# Fitting an antibody to a tyrosine-rich helical surface

How can an antibody cover exposed aromatic rings while satisfying the polar groups among them? This largely helical site mixes tyrosines and phenylalanines with serines, glutamines and glutamates. It belongs to an Actinomycetes protein annotated as a putative host cell surface-exposed lipoprotein with an Ltp-like helix-turn-helix region, and the sequence may be just one domain.

Target: MKAAVEAEAKEKAEAEEKLAAEAEAKEELESGTTSQQNARRLAENYLEYSAFPRKSLISQLKYEGFSVKDATWALDHMSVDRNAQAAASAKNYLEYTAFSQKSLTEQLIYEGFTPKQATYGVSKTGL

Starting antibody Fv: VH: EVQLLESGGGLVQPGGSLRLSCAASGLDDVKYYTTWVRQAPGKGLEWVSGITEHSGITYYADSVKGRFTISRDNSKNTLYLQMNSLRAEDTAVYYCAKRNAYLKYIDYWGQGTLVTVSS VL: DIQMTQSPSSLSASVGDRVTITCRSSQGKKNYVAWYQQKPEKAPQSLIYATRLLVSGVPSRFSGSGSGTDFTLTISNLQPEDFATYYCQQSTIFFSTFGGGTKVEIK

The predicted pose of the binder on its target:
Amino acid sequence: MKAAVEAEAKEKAEAEEKLAAEAEAKEELESGTTSQQNARRLAENYLEYSAFPRKSLISQLKYEGFSVKDATWALDHMSVDRNAQAAASAKNYLEYTAFSQKSLTEQLIYEGFTPKQATYGVSKTGL
Amino acid sequence: EVQLLESGGGLVQPGGSLRLSCAASGLDDVKYYTTWVRQAPGKGLEWVSGITEHSGITYYADSVKGRFTISRDNSKNTLYLQMNSLRAEDTAVYYCAKRNAYLKYIDYWGQGTLVTVSS
Amino acid sequence: DIQMTQSPSSLSASVGDRVTITCRSSQGKKNYVAWYQQKPEKAPQSLIYATRLLVSGVPSRFSGSGSGTDFTLTISNLQPEDFATYYCQQSTIFFSTFGGGTKVEIK
């Protein structure tokens, strides 16, 4: 009687430990490692400061010492409206110098926006 | 590591011309705008001119516009500043610099080259 | 055009002091600044970008803060190597504008 209760309690404790370990592993996969979370935090700080296309943001995170894997994970786990980023960048360029629609689109593509993002961004400027 | 080395400074008469060069090495894949910053003796830093890495868009401080021309030769990783119609107030140490295109701070500075405009 | 007004123009301090340098932008919205240190006869070196982010390798006794038009560089526990001239800087996409500088001298 007493030994059976202790054995059942041990099995329940082991099952709970396994479920907790599985939940923690799933949370880490979904939430990222400490390095991945730090990369995302830095990328979010950068995007608050400046419009920043994906390719160039990965390059900047690598410069700061993050692996390509961690930088890529960070950008894949951010809520970023890249079309809005392209529009903000296009408007900033026009504040300081004149562009044709074509030349502004080419400038945004050079910065690393996709052609679709660049076309969208320029469409928001009234050119 | 990115390194910048200026050359071409010297003594020149008012109204004269001088061409500065800046050789870059150790490049990375971060995007930069390359710029010239000057500092007159005993004075603060003054931004002079900049050029984007790809499109070649150039921009100038009002104090030098029309007299200075920034350019580059990508095959040599070299930046130039052509200075014409030089004035005494152009006397300064001229720094070549790479400004981060998105974070907008100067990440790398050269050691500077002295330009003296005097009779 | 952005103008950056930096103060004080000079200050005297002792090793171990906490010093604060201020910079004011002529434009009133969503500004960010960088801070540079320059020792005599040397090129400037970057300390802080995006108002508060330390350049890699810069000691943690340097900190930046501010928003809107008003920005500060704070040096805690001033060290002998910190006696230098400090500049703030703000940039648009194309232009950069420097403050007039603050010379930090040993008392």

All structures and outcomes here are computed predictions, not laboratory measurements. Numbering runs sequentially along each chain, without an antibody numbering scheme. Residues marked heavy-chain or light-chain are the binder's, and the rest are the target's. Each round alters the working design, meaning the best so far.

## Round 1

Heavy-chain Leu103, in CDR-H3, rests against Tyr46, Phe52 and Gln60. How does L103R compare with the working design?

It is predicted to perform far worse, and no reliable pose emerges. A charged side chain probably suits this partly aromatic patch poorly, so leucine stays.

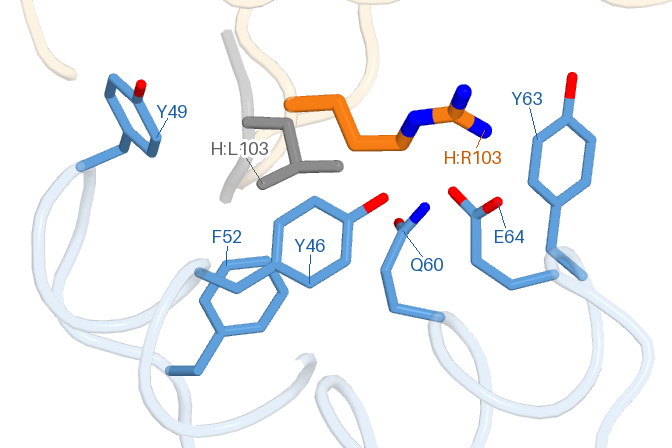
Heavy-chain L103R near Tyr46, Phe52 and Gln60, with the old side chain gray, the new one orange and target residues blue. The close-ups each come from a single predicted structure, whose polar contacts are dashed; some don't hold up in repeat predictions, and the text doesn't count them.

## Round 2

Heavy-chain Asp28 touches Tyr63, and heavy-chain Ser55 hydrogen-bonds to Gln107. Does the variant with D28S and S55N gain or lose affinity?

It loses a great deal of predicted affinity and is dropped. Its placement is uncertain, so contacts cannot explain the loss or single out either replacement.

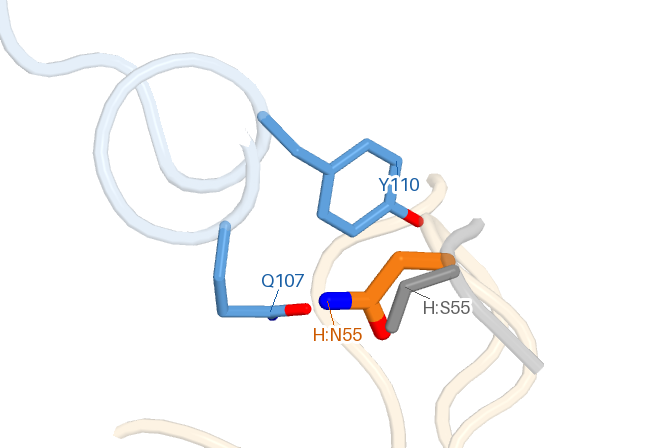
Heavy-chain S55N, overlaid on the earlier pose, beside Gln107 and Tyr110.

## Round 3

Heavy-chain Tyr102 lies against Phe52, Pro53, Ser56 and Glu111. It hydrogen-bonds to Ser56 and the Glu111 backbone, and through its own backbone to Ser50. What is the verdict on Y102V?

The prediction is strongly detrimental, with no dependable pose. Valine likely cannot span the surface that the ring covers, and tyrosine remains.

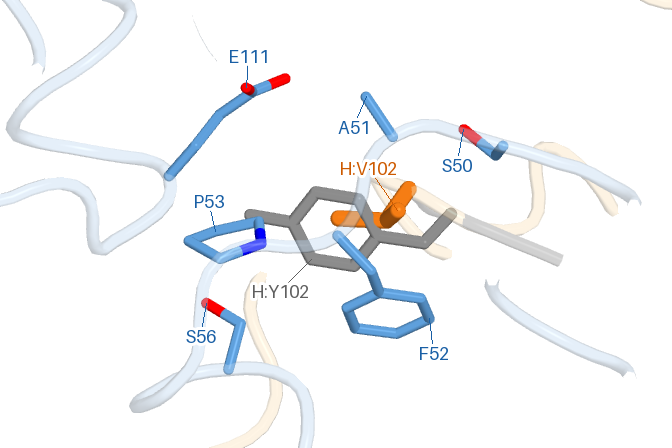
Heavy-chain Y102V among Ser50, Phe52, Pro53, Ser56 and Glu111.

## Round 4

Heavy-chain Val30 contacts Gln60 and Tyr63, while light-chain Tyr32 leans on the target's Tyr49. Is combining heavy-chain V30Q with light-chain Y32P a good idea?

No, modelled binding drops sharply and the pair is discarded. The pose is unresolved. Glutamine adds polarity and proline constrains a loop, so either could be responsible.

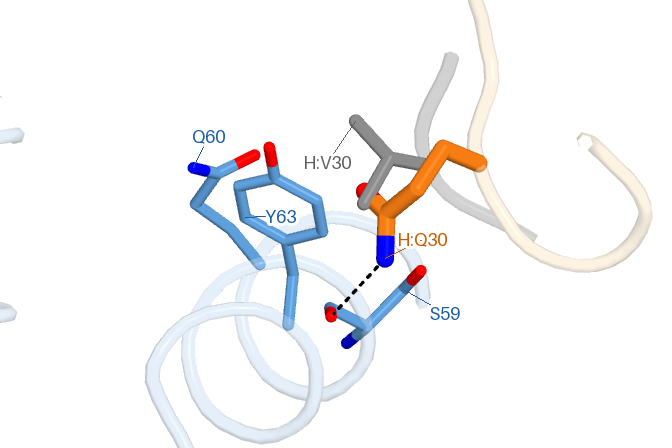
Heavy-chain V30Q near Ser59, Gln60 and Tyr63.

## Round 5

Heavy-chain Lys31, in CDR-H1, hydrogen-bonds to the Tyr110 backbone. Does K31I enhance binding?

Yes, predicted binding improves, and this becomes the working design. Heavy-chain Ile31 packs against Tyr110 and Glu111. That nonpolar contact apparently outweighs the lost bond and other losses: heavy-chain Asp28 leaves Tyr63, heavy-chain Val30 leaves Gln60, and heavy-chain Tyr102 releases the Glu111 backbone.

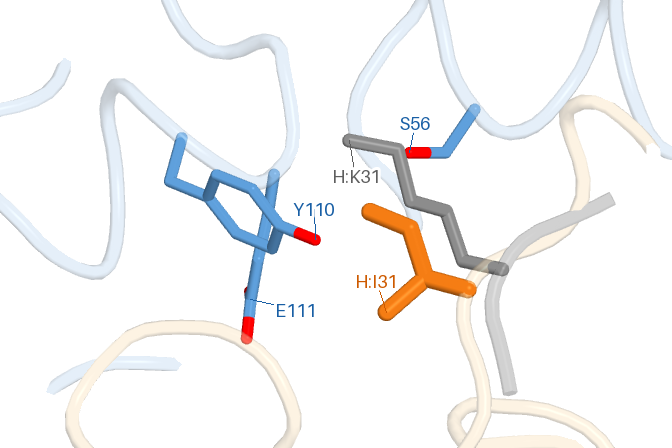
Heavy-chain K31I beside Ser56, Tyr110 and Glu111.

## Round 6

Heavy-chain Tyr102 and Leu103 flank Phe52, the first also reaching Pro53 and Glu111, the second Tyr46 and Gln60. Do Y102T and L103I strengthen binding?

No, computed binding is much weaker, with no convincing pose, and neither is kept. Losing the ring may be enough, as in round 3, but isoleucine's effect cannot be separated.

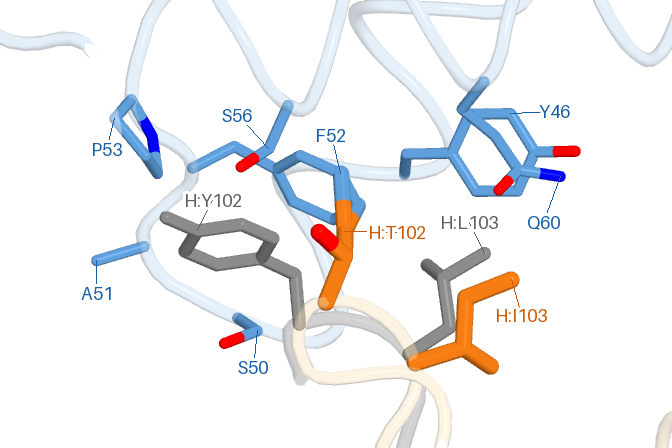
Heavy-chain Y102T and L103I near Tyr46, Phe52, Pro53 and Gln60.

## Round 7

Heavy-chain Lys104 has no consistent partner on the target. How does K104Y measure up?

It probably matches the working design, which stands. The tyrosine hydrogen-bonds to Asn92, and heavy-chain Asp107 to Tyr63, but heavy-chain Ile31 loses Tyr110 and Glu111. The gains and losses may cancel.

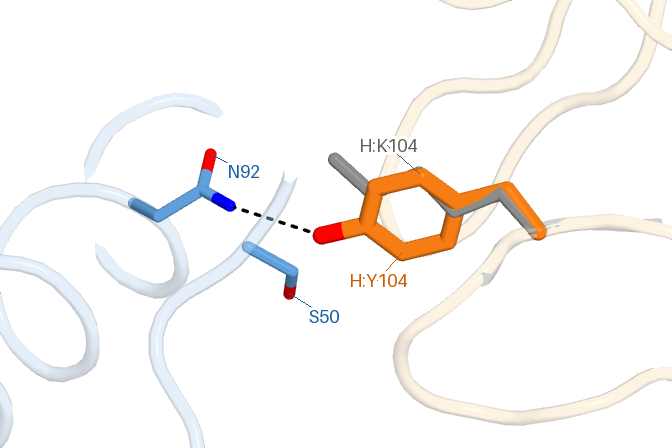
Heavy-chain K104Y with Ser50 and Asn92.

## Round 8

Heavy-chain Asp107 only grazes Tyr63, and light-chain Tyr32 contacts the target's Tyr49. Does affinity rise or fall with heavy-chain D107E and light-chain Y32L?

Predicted affinity falls steeply, and both are set aside. Each new side chain packs against the same partner, but the binder shifts and heavy-chain Tyr108 loses its hydrogen bond to Tyr63. That rearrangement may be the cost, though its cause is unclear.

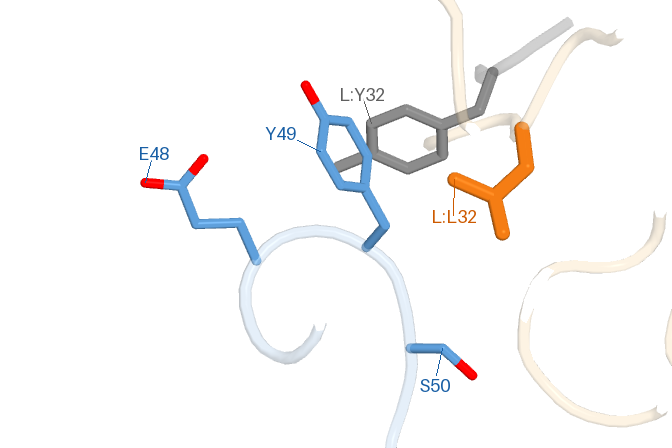
Light-chain Y32L beside the target's Glu48, Tyr49 and Ser50.

## Round 9

Light-chain Tyr49, in the framework, stacks up against Tyr46 and hydrogen-bonds to it, while light-chain Phe95 touches Tyr96. What is the verdict on Y49F with F95I?

The pair is neutral in the model and is not adopted. Phenylalanine keeps the Tyr46 packing without the bond, and isoleucine makes no lasting contact. Heavy-chain Tyr33 loses its bond to Tyr93, but heavy-chain Tyr59 engages Tyr96, perhaps compensating.

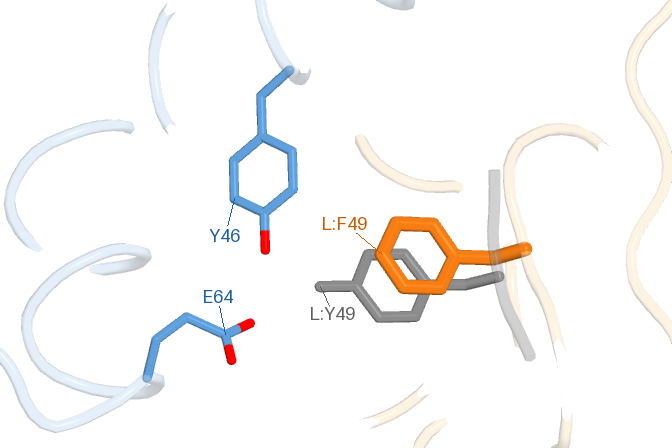
Light-chain Y49F near Tyr46 and Glu64.

## Round 10

Heavy-chain His54, in CDR-H2, touches Tyr110. Heavy-chain Tyr102 sits against Phe52, Pro53, Ser56 and Glu111, hydrogen-bonding to the last. Are H54F and Y102F good for binding?

Yes, expected affinity rises, and both join the working design. Heavy-chain Phe54 covers Glu106 and Gln107 as well as Tyr110. Heavy-chain Phe102 loses the Glu111 bond but retains its packing and its backbone bond to Ser50, suggesting that the ring matters more than the hydroxyl. Heavy-chain Tyr59 also bonds to the Tyr96 backbone. Broader packing may explain the gain, but neither replacement is tested alone.

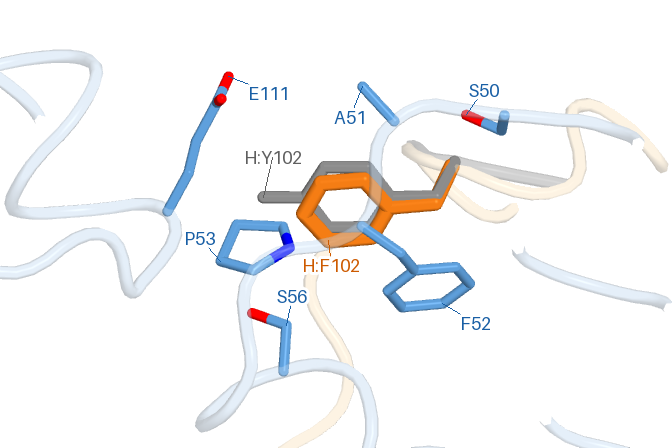
Heavy-chain Y102F among Ser50, Phe52, Pro53, Ser56 and Glu111.

## Round 11

Light-chain Arg52 hydrogen-bonds to Asn45 and forms a salt bridge with Glu48. Is binding enhanced by R52K?

No, predicted binding is essentially unaltered, and arginine stays. Lysine holds neither contact, so these polar links probably contribute little, perhaps because water competes for them.

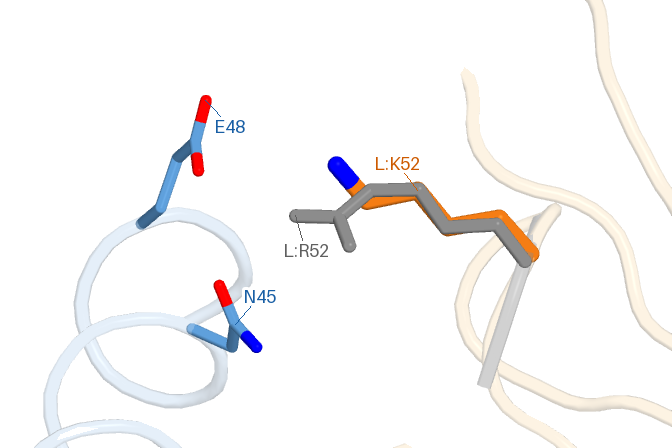
Light-chain R52K near Asn45 and Glu48.

## Round 12

Heavy-chain Ala101 makes no regular target contact, and heavy-chain Asp107 just brushes Tyr63. Do A101L and D107A strengthen binding?

Yes, modelled binding is stronger, and both are carried forward. Leucine reaches Glu111, alanine still skims Tyr63, and heavy-chain Asp29 loses a hydrogen bond to Ser59. The added packing could help, as could removing a negative charge near an acidic target.

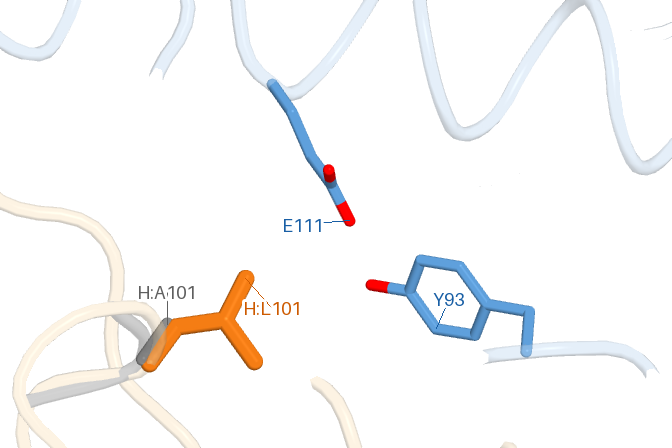
Heavy-chain A101L beside Tyr93 and Glu111.

## Round 13

Heavy-chain Phe102 covers Phe52, Pro53, Ser56 and Glu111. Heavy-chain Leu103 meets the target's Tyr46, Tyr49, Phe52 and Gln60. How do F102L and L103W affect the working design?

The variant is predicted to fall far short, has no trustworthy pose and is dropped. Leucine may be a poor substitute for a flat ring, tryptophan may be too bulky, or both.

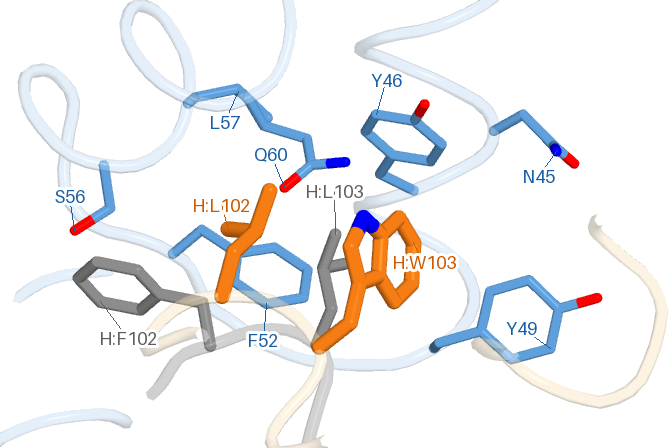
Heavy-chain F102L and L103W near the target's Tyr46, Tyr49, Phe52, Ser56 and Gln60.

## Round 14

Heavy-chain Ala107 scarcely meets Tyr63, whereas heavy-chain Tyr108 packs against it and hydrogen-bonds to it. Do A107F and Y108M gain or lose affinity?

Neither: computed affinity holds steady, and the working design stands. Phenylalanine hardly reaches Tyr63 and methionine disengages. Among other changes, heavy-chain Asp29 loses its salt bridge to Lys62, while heavy-chain Val30 regains Gln60. Contacts around Tyr63 seem negotiable.

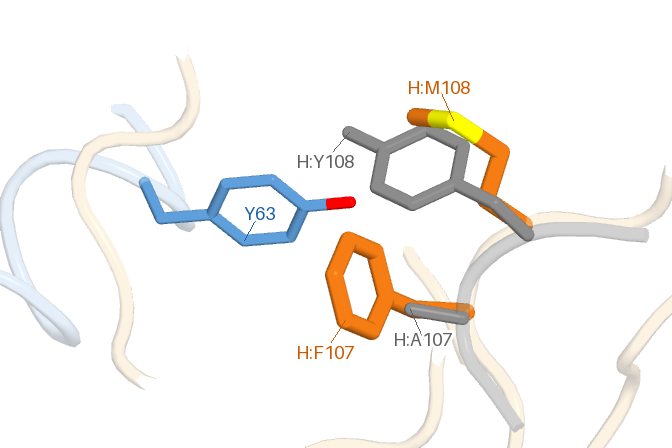
Heavy-chain Y108M and A107F beside Tyr63.

## Round 15

Heavy-chain Leu103 packs among the target's Tyr46, Tyr49, Phe52 and Gln60, and heavy-chain Tyr108 bonds to Tyr63. What is the verdict on L103R with Y108H?

The pair is predicted to be very detrimental and is discarded. Histidine preserves the Tyr63 contacts. Arginine keeps Tyr46, Gln60 and a backbone bond to the target's Tyr49, but stops packing against Tyr49 and Phe52. Given round 1, arginine is the likelier cause.

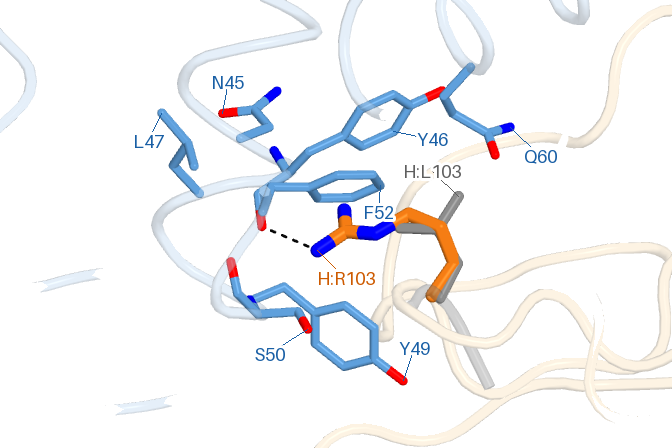
Heavy-chain L103R among the target's Tyr46, Tyr49, Phe52 and Gln60.

## What this target wants

The best design comes from round 12 and carries heavy-chain K31I, H54F, A101L, Y102F and D107A. It is predicted to bind far better than the starting antibody, with a confidently modelled interface.

Final design: VH: EVQLLESGGGLVQPGGSLRLSCAASGLDDVIYYTTWVRQAPGKGLEWVSGITEFSGITYYADSVKGRFTISRDNSKNTLYLQMNSLRAEDTAVYYCAKRNLFLKYIAYWGQGTLVTVSS VL: DIQMTQSPSSLSASVGDRVTITCRSSQGKKNYVAWYQQKPEKAPQSLIYATRLLVSGVPSRFSGSGSGTDFTLTISNLQPEDFATYYCQQSTIFFSTFGGGTKVEIK

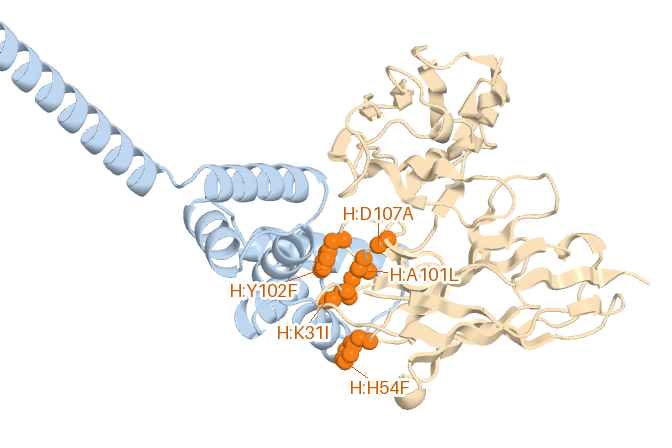
The final complex, with the target pale blue, the binder pale orange and side chains that differ from the start as orange spheres.

The predictions favor a CDR-H3 anchor around Phe52: an aromatic ring at heavy-chain 102 against Pro53 and Ser56, and leucine at heavy-chain 103 against the target's Tyr46 and Tyr49. Around Tyr110 and Glu111 they favor nonpolar packing from heavy-chain Ile31, Phe54 and Leu101, although only the isoleucine is tested alone. Light-chain CDR-L3 covers Tyr93 and Tyr96, and the polar links from light-chain 52 and heavy-chain 108 appear dispensable.

The predictions argue against nonaromatic residues at heavy-chain 102 and arginine at heavy-chain 103. Other replacements at heavy-chain 103, and those at heavy-chain 28, 30 and 55 or light-chain 32, warrant caution, though their losses come only in pairs. Overall, well-fitted nonpolar surface appears to serve this target better than additional hydrogen bonds.